The target is a tail assembly chaperone from Streptomyces.

Target sequence: MPVPAETNTTPVPPAAAVAADAHWARKLARLRARQLPEYTLVICDDQEAKRRLDEAVLELTRCRMADAENSRKHSEETQRAEEEVEDAQADFDAVSVELTFRALPRPILDGLIKRFPPTEAQAEDGDAWNPETFPAALIAAAHIERDDYGNTVEGMSEQDAQQLLDSWPVAESNALFAAAWQAQQIVRTSTVELGKG

Starting nanobody, numbered sequentially along the chain: EVQLVESGGGLVQPGGSLRLSCAASGSTFSFRLMAWYRQAPGKGRELVAGILSSGATVYADSVKGRFTISRDNAKNTLYLQMNSLRPEDTAVYYCAFGRGGQFREESLAYWGQGTLVTVSS

All structures and binding outcomes here are computed predictions, not measurements.

Problem: After changing the binder's Phe29 to Val, in CDR1, how well does it bind?

Solution: Probably better than before, so this design becomes the incumbent, the one to build on. Phe29 rests against target Tyr39 and Gln182. Valine keeps both partners and adds target Ala178, suggesting that a compact side chain nestles in more easily. Elsewhere, the binder's framework residue Leu47 loses touch with target Met65.

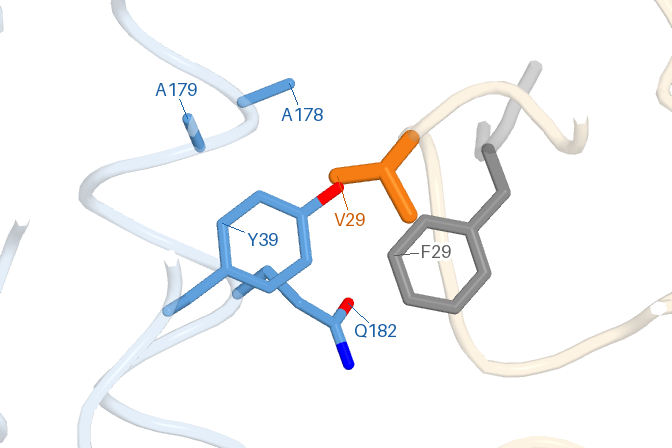
Phe29 to Val, with the old side chain in gray, the new one in orange, and target Tyr39, Ala178, Ala179 and Gln182 in blue. Only one of the repeated predictions is pictured each time, with dashes for its possible hydrogen bonds; the text follows the consensus of the predictions, so the two can differ.

Problem: What is the effect on binding of Leu52 to Pro in CDR2, together with Gly101 to Ala in CDR3?

Solution: Strongly negative, by prediction, and both are dropped. Leu52 lies against target Asp54 and Leu58, while Gly101 only grazes target Val57. The variant cannot be placed reliably on the target. Proline may distort the backbone and alanine may restrict a flexible loop, but this trial cannot separate the two.

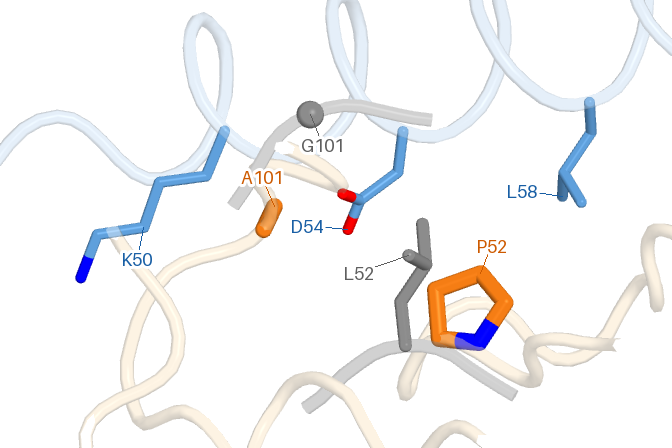
Leu52 to Pro and Gly101 to Ala, with target Lys50, Asp54 and Leu58.

Problem: Is Arg104 to Leu, in CDR3, predicted to strengthen or weaken binding?

Solution: Neither; predicted binding stays about the same, and the incumbent stands. Arg104 touches target Arg64, putting two positive charges close together. Leucine keeps the contact without the charge, and binder Leu47 regains target Met65. The repulsion apparently costs little.

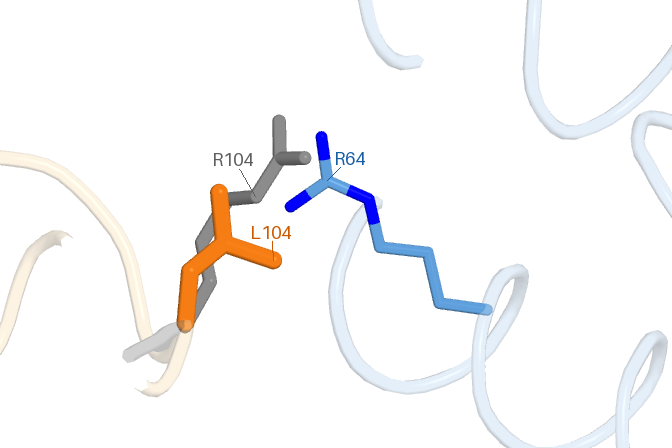
Arg104 to Leu, with target Arg64.

Problem: Is it fair to say that Val58 to Thr, in CDR2, outperforms the incumbent?

Solution: No, it is predicted to bind far worse and is set aside. Val58 sits against Leu58, Thr61 and Arg62 on a target helix. Threonine has a similar shape but trades a methyl for a hydroxyl, and no convincing binding mode emerges. The patch seems to prefer a nonpolar partner.

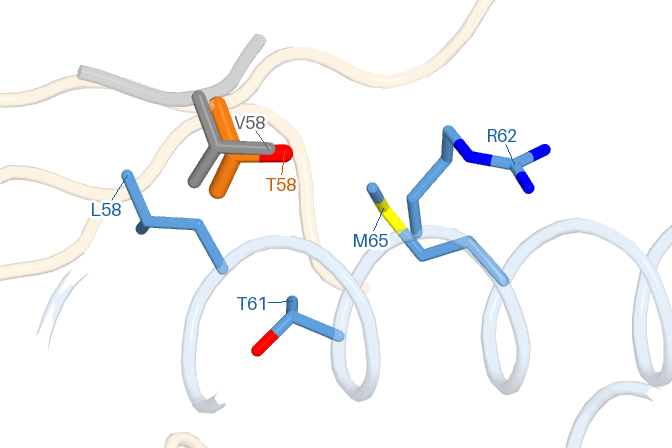
Val58 to Thr, with target Leu58, Thr61, Arg62 and Met65.

Problem: Could Ser27 to Gly, in CDR1, shift the interaction either way?

Solution: Yes, it likely weakens it, so serine stays. Ser27 hydrogen-bonds to target Gln182, which glycine hardly reaches. Binder Arg32 also slips off target Leu53, while binder Leu47 recovers target Met65. The missing hydrogen bond and a floppier loop are plausible causes.

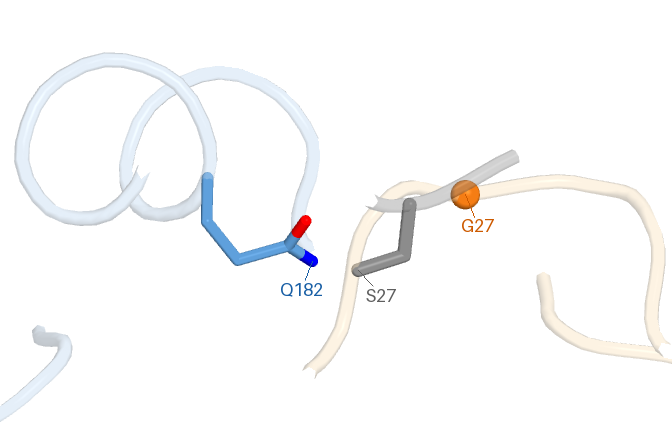
Ser27 to Gly, with target Gln182.

Problem: Does Ala56 to Phe in CDR2, combined with Arg104 to Glu in CDR3, do anything to binding?

Solution: Yes, it is predicted to weaken it sharply, and neither replacement is kept. Ala56 just brushes target Leu58, and Arg104 lies beside target Arg64. Glutamate should in principle complement that positive charge, yet the variant has no dependable modelled position. The bulky phenylalanine may not fit, though neither change is tested alone.

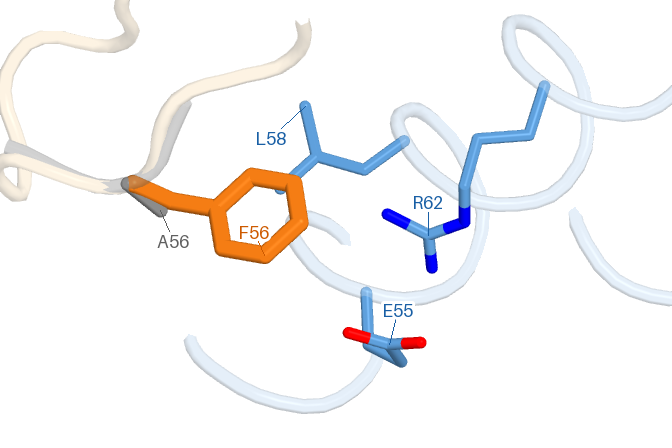
Ala56 to Phe, overlaid on the incumbent's pose, with target Glu55, Leu58 and Arg62.

Problem: After Arg99 to Ile, in CDR3, how well does the nanobody bind?

Solution: Probably less well, leaving the incumbent in place. Both side chains press against target Tyr39, and binder Leu47 picks up target Met65 again. These contacts do not explain the decline.

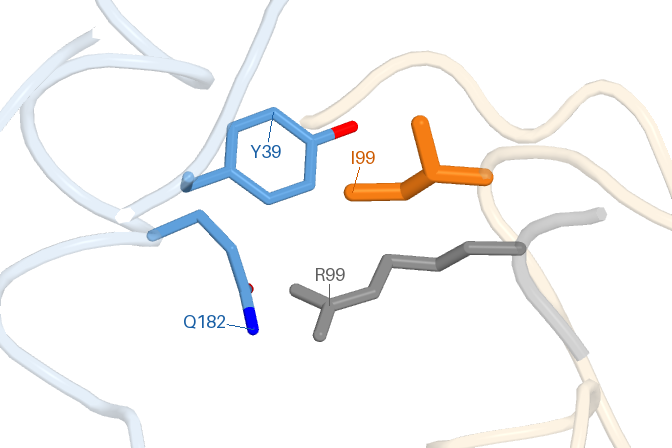
Arg99 to Ile, with target Tyr39 and Gln182.

Problem: In brief, what is the effect of Ser54 to Asp, in CDR2?

Solution: Very negative for predicted binding, so it is discarded. The binder's Ser54 hydrogen-bonds to the target's Asp54, and with the replacement no credible complex appears. The likely reason is that a hydroxyl able to donate a hydrogen bond gives way to a negative charge, facing another negative charge.

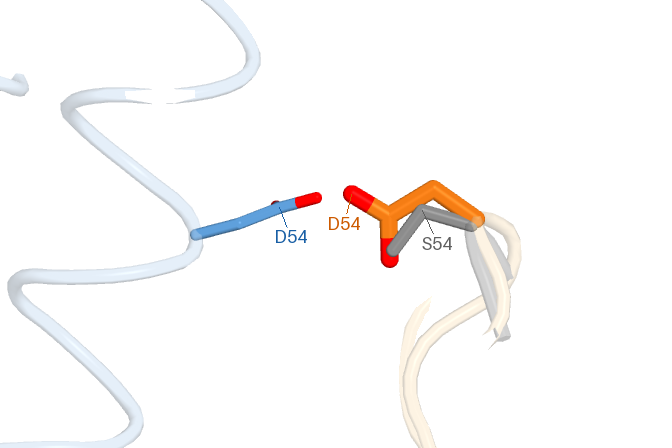
Binder Ser54 to Asp, overlaid on the incumbent's pose, with target Asp54.

Problem: Is Arg99 to Tyr, in CDR3, predicted to strengthen or weaken binding?

Solution: It is predicted to strengthen it, and this variant becomes the incumbent. Like arginine, tyrosine leans on Tyr39, in a strand of the target. The new contacts lie elsewhere: binder Glu1 meets target Val187, and binder Thr28 hydrogen-bonds to the backbone of target Ala178 and, through its own backbone, to target Gln182. Binder Arg32 loses target Leu53. An aromatic ring may suit Tyr39 in a way isoleucine does not, settling nearby CDR1 against the target.

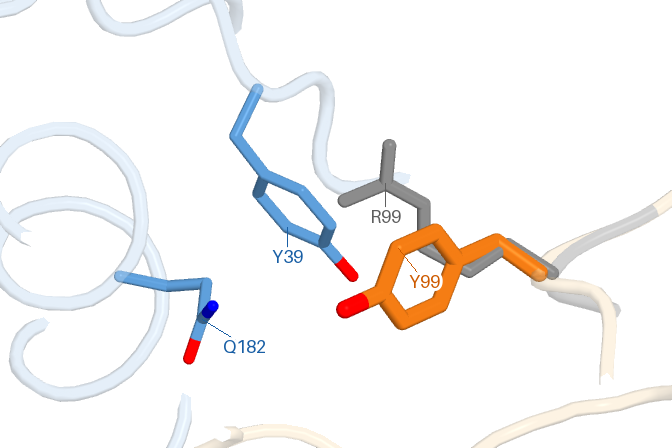
Arg99 to Tyr, with target Tyr39 and Gln182.

Problem: With Tyr99 in the binder, is it fair to say that Arg104 to Leu outperforms the incumbent?

Solution: No, predicted binding is on par, and arginine remains. Leucine again preserves the contact with target Arg64 while removing the like charge. Two neutral results suggest that this charge pairing is not what limits the design.

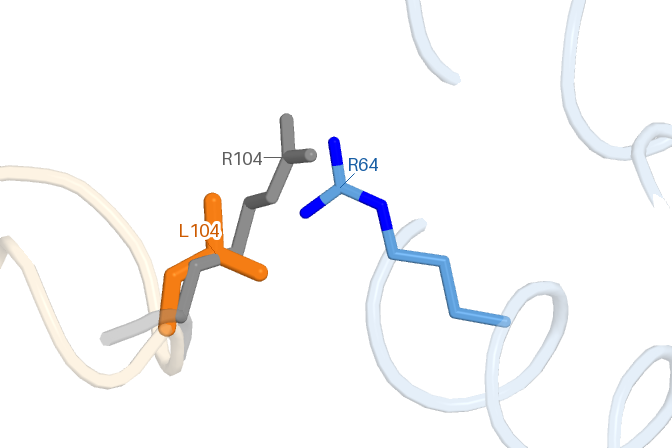
Arg104 to Leu, beside target Arg64.

Problem: Could the binder's Val58 to Thr shift the interaction either way in the current incumbent?

Solution: Yes, it likely weakens it, and valine stays. This time the variant can be placed: threonine holds on to target Leu58 and Thr61 but loses valine's contact with target Arg62. That fits the idea that a polar hydroxyl sits poorly against this patch.

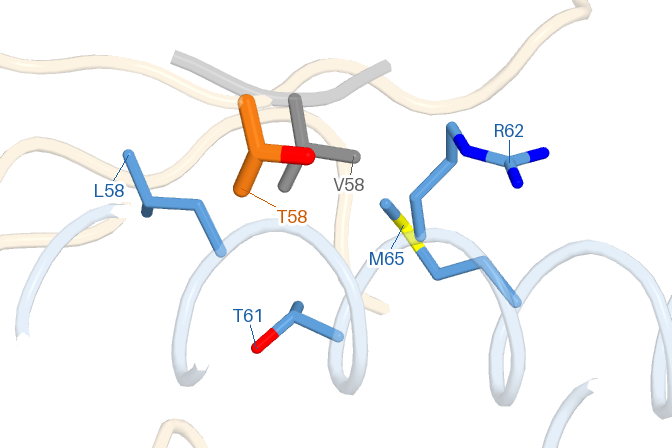
Val58 to Thr, beside target Leu58, Thr61, Arg62 and Met65.

Problem: Does pairing Val58 to Thr with Gly101 to Phe in the binder do anything to binding?

Solution: Yes, predicted binding falls steeply, and the pair is rejected. Thr58 keeps target Leu58 and Thr61 but exchanges Arg62 for Met65. Where Gly101 skims target Val57, phenylalanine reaches target Leu53 and Phe92, and binder Ser62 gains hydrogen bonds to target Glu69. The added contacts do not account for the outcome. Threonine is already unfavorable alone, and a large ring in place of glycine may strain CDR3 as well.

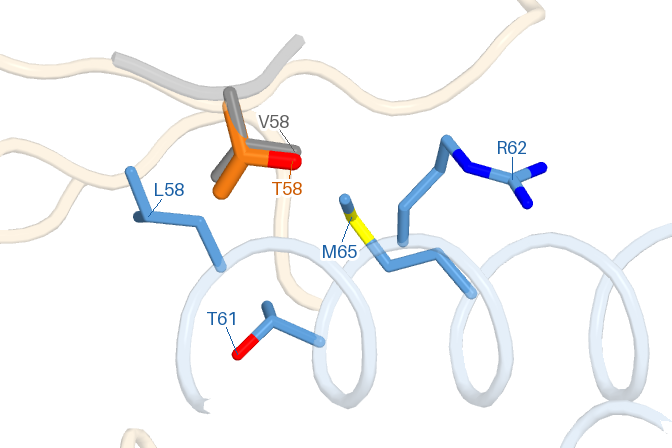
The Val58 to Thr replacement, with target Leu58, Thr61, Arg62 and Met65.

Problem: After Gly26 to Ser and Arg32 to Met, both in CDR1, how well does the nanobody bind?

Solution: Probably far less well, so the incumbent holds. Gly26 has only a glancing contact with target Gln182, but Arg32 forms a salt bridge with target Asp54, which uncharged methionine cannot reproduce. The variant's placement is uncertain. Losing the bridge is the natural suspect, although the serine may contribute.

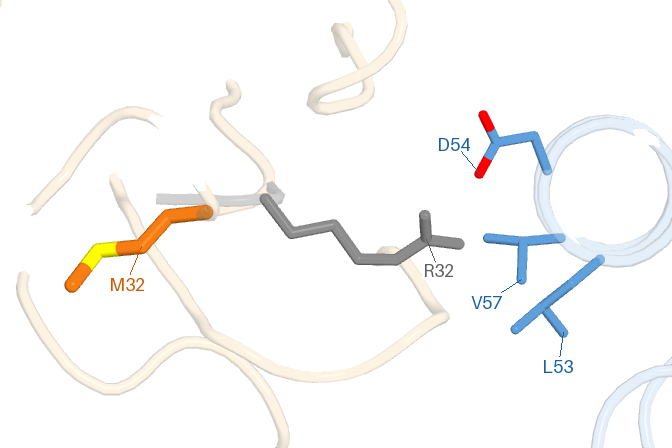
Arg32 to Met, overlaid on the incumbent's pose, with target Leu53, Asp54 and Val57.

Problem: What is the effect of Thr28 to Ser together with Arg32 to Val, both in CDR1?

Solution: Strongly negative in the prediction, and neither goes forward. Thr28 touches target Ala178 and hydrogen-bonds to its backbone and to target Gln182. Serine keeps the hydroxyl but lacks the methyl, while valine cannot supply the salt bridge to target Asp54. No trustworthy pose results. Two poor pairs now share the loss of Arg32, which points to its importance without isolating it.

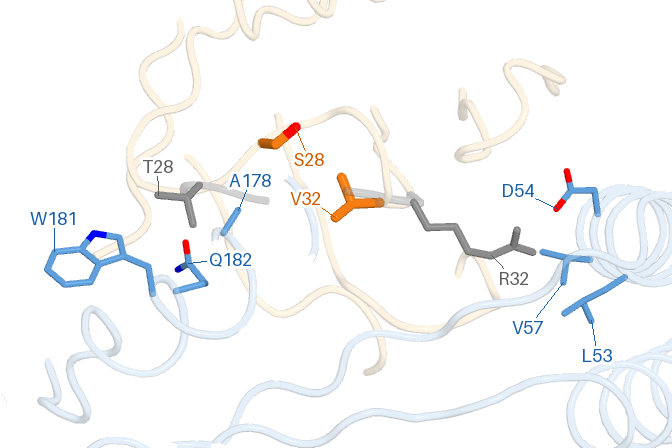
Thr28 to Ser and Arg32 to Val, with target Leu53, Asp54, Val57, Ala178, Trp181 and Gln182.

Problem: Is Thr28 to Phe in CDR1, with Tyr59 to Ser in CDR2, predicted to strengthen or weaken binding?

Solution: It is predicted to strengthen it, and both replacements enter the incumbent. Phe28 gives up threonine's side-chain hydrogen bonds and its contact with target Ala178, lying instead against target Trp181 and Gln185. Its backbone hydrogen bond to target Gln182 survives. Binder position 59 scarcely meets target Met65 with either side chain. The new aromatic contact is a plausible source of the gain, but the credit belongs to the pair.

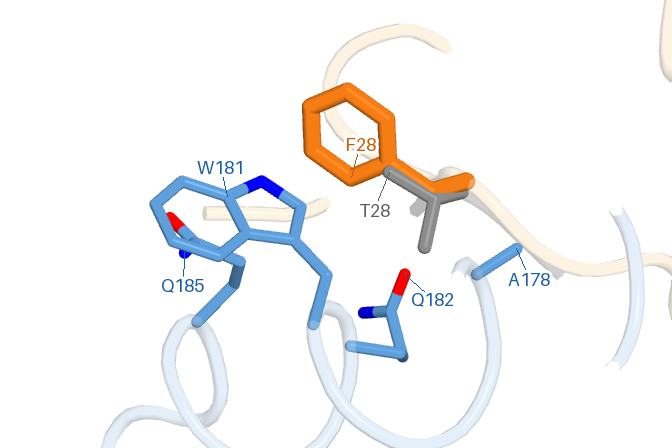
Thr28 to Phe, with target Ala178, Trp181, Gln182 and Gln185.

Problem: Is it fair to say that Ser30 to Gly in CDR1, with Tyr99 to Ile in CDR3, outperforms the incumbent?

Solution: No, it is expected to bind less well and is dropped. Ser30 lightly touches target Tyr39, whereas glycine makes no lasting contact. Isoleucine still meets Tyr39, as tyrosine does. Its earlier showing suggests that a short, branched side chain is a poorer partner there, though glycine may also loosen CDR1.

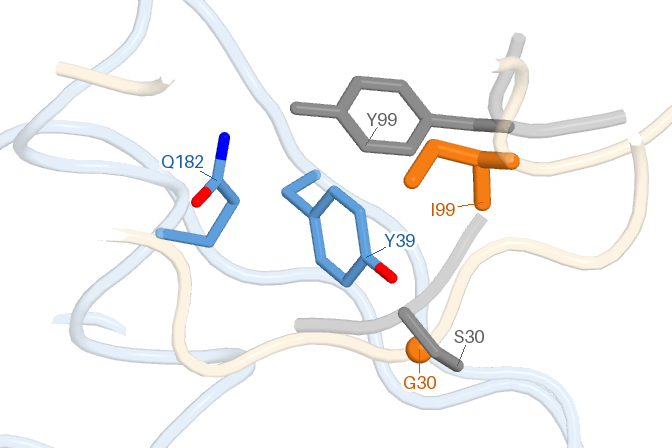
Tyr99 to Ile and Ser30 to Gly, with target Tyr39 and Gln182.

Problem: Could Phe28 to Thr in CDR1, with Phe103 to Ser in CDR3, shift the interaction either way?

Solution: Yes, it likely weakens it greatly, so both phenylalanines stay. Phe28 covers target Trp181 and Gln185, and Phe103 covers target Val57 and Thr61. With small polar residues in their place, no reliable arrangement is found. Earlier incumbents manage with Thr28, so losing Phe103 may be the larger cost, but it is not tested alone.

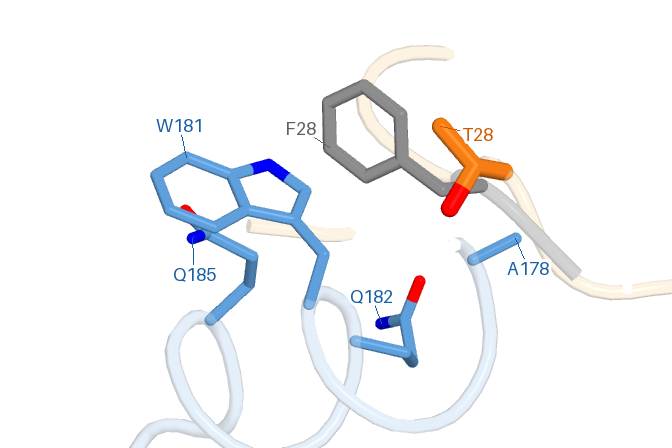
Phe28 to Thr, overlaid on the incumbent's pose, with target Ala178, Trp181, Gln182 and Gln185.

The best design overall carries Thr28 to Phe, Phe29 to Val, Tyr59 to Ser and Arg99 to Tyr. It is predicted to bind far better than the starting nanobody, and its interface is modelled with confidence.

Final sequence: EVQLVESGGGLVQPGGSLRLSCAASGSFVSFRLMAWYRQAPGKGRELVAGILSSGATVSADSVKGRFTISRDNAKNTLYLQMNSLRPEDTAVYYCAFGYGGQFREESLAYWGQGTLVTVSS

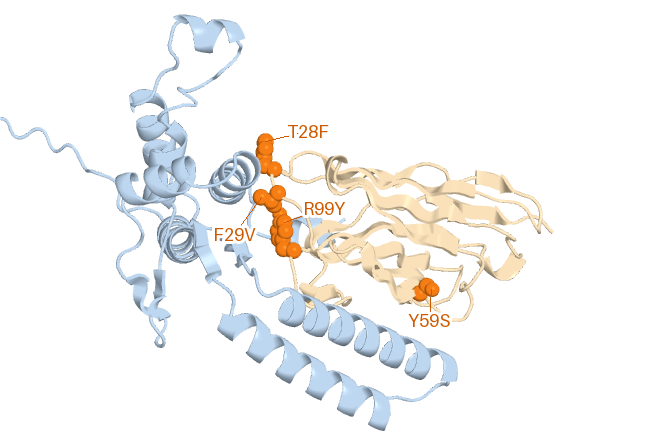
The whole final complex, with the target in pale blue, the binder in pale orange, and side chains that differ from the start as orange spheres.

Around target Tyr39 and the helical stretch from Ala178 to Gln185, the predictions favor well-fitted nonpolar and aromatic side chains. On the binder, that means a compact valine at 29 and tyrosine, rather than arginine or isoleucine, at 99. Phenylalanine at 28, against target Trp181, is favored in company with Ser59. Serine is preferred to glycine at 27.

Along the target helix that runs through Asp54 and Met65, the predictions favor keeping the starting contacts. Target Asp54 is served by a positive charge from binder Arg32 and a hydrogen bond from binder Ser54, while the binder's hydrophobic Leu52, Val58 and Phe103 cover the neighboring surface. The evidence is most direct for binder positions 54 and 58, since the others change only in pairs.

The predictions argue against a negative charge facing target Asp54 and against a hydroxyl at binder position 58. More tentatively, they disfavor proline at 52 and bulky rings at 56 or 101. Replacing binder Arg104 with leucine to relieve its like charge brings no predicted gain, and extra contacts alone do not guarantee one.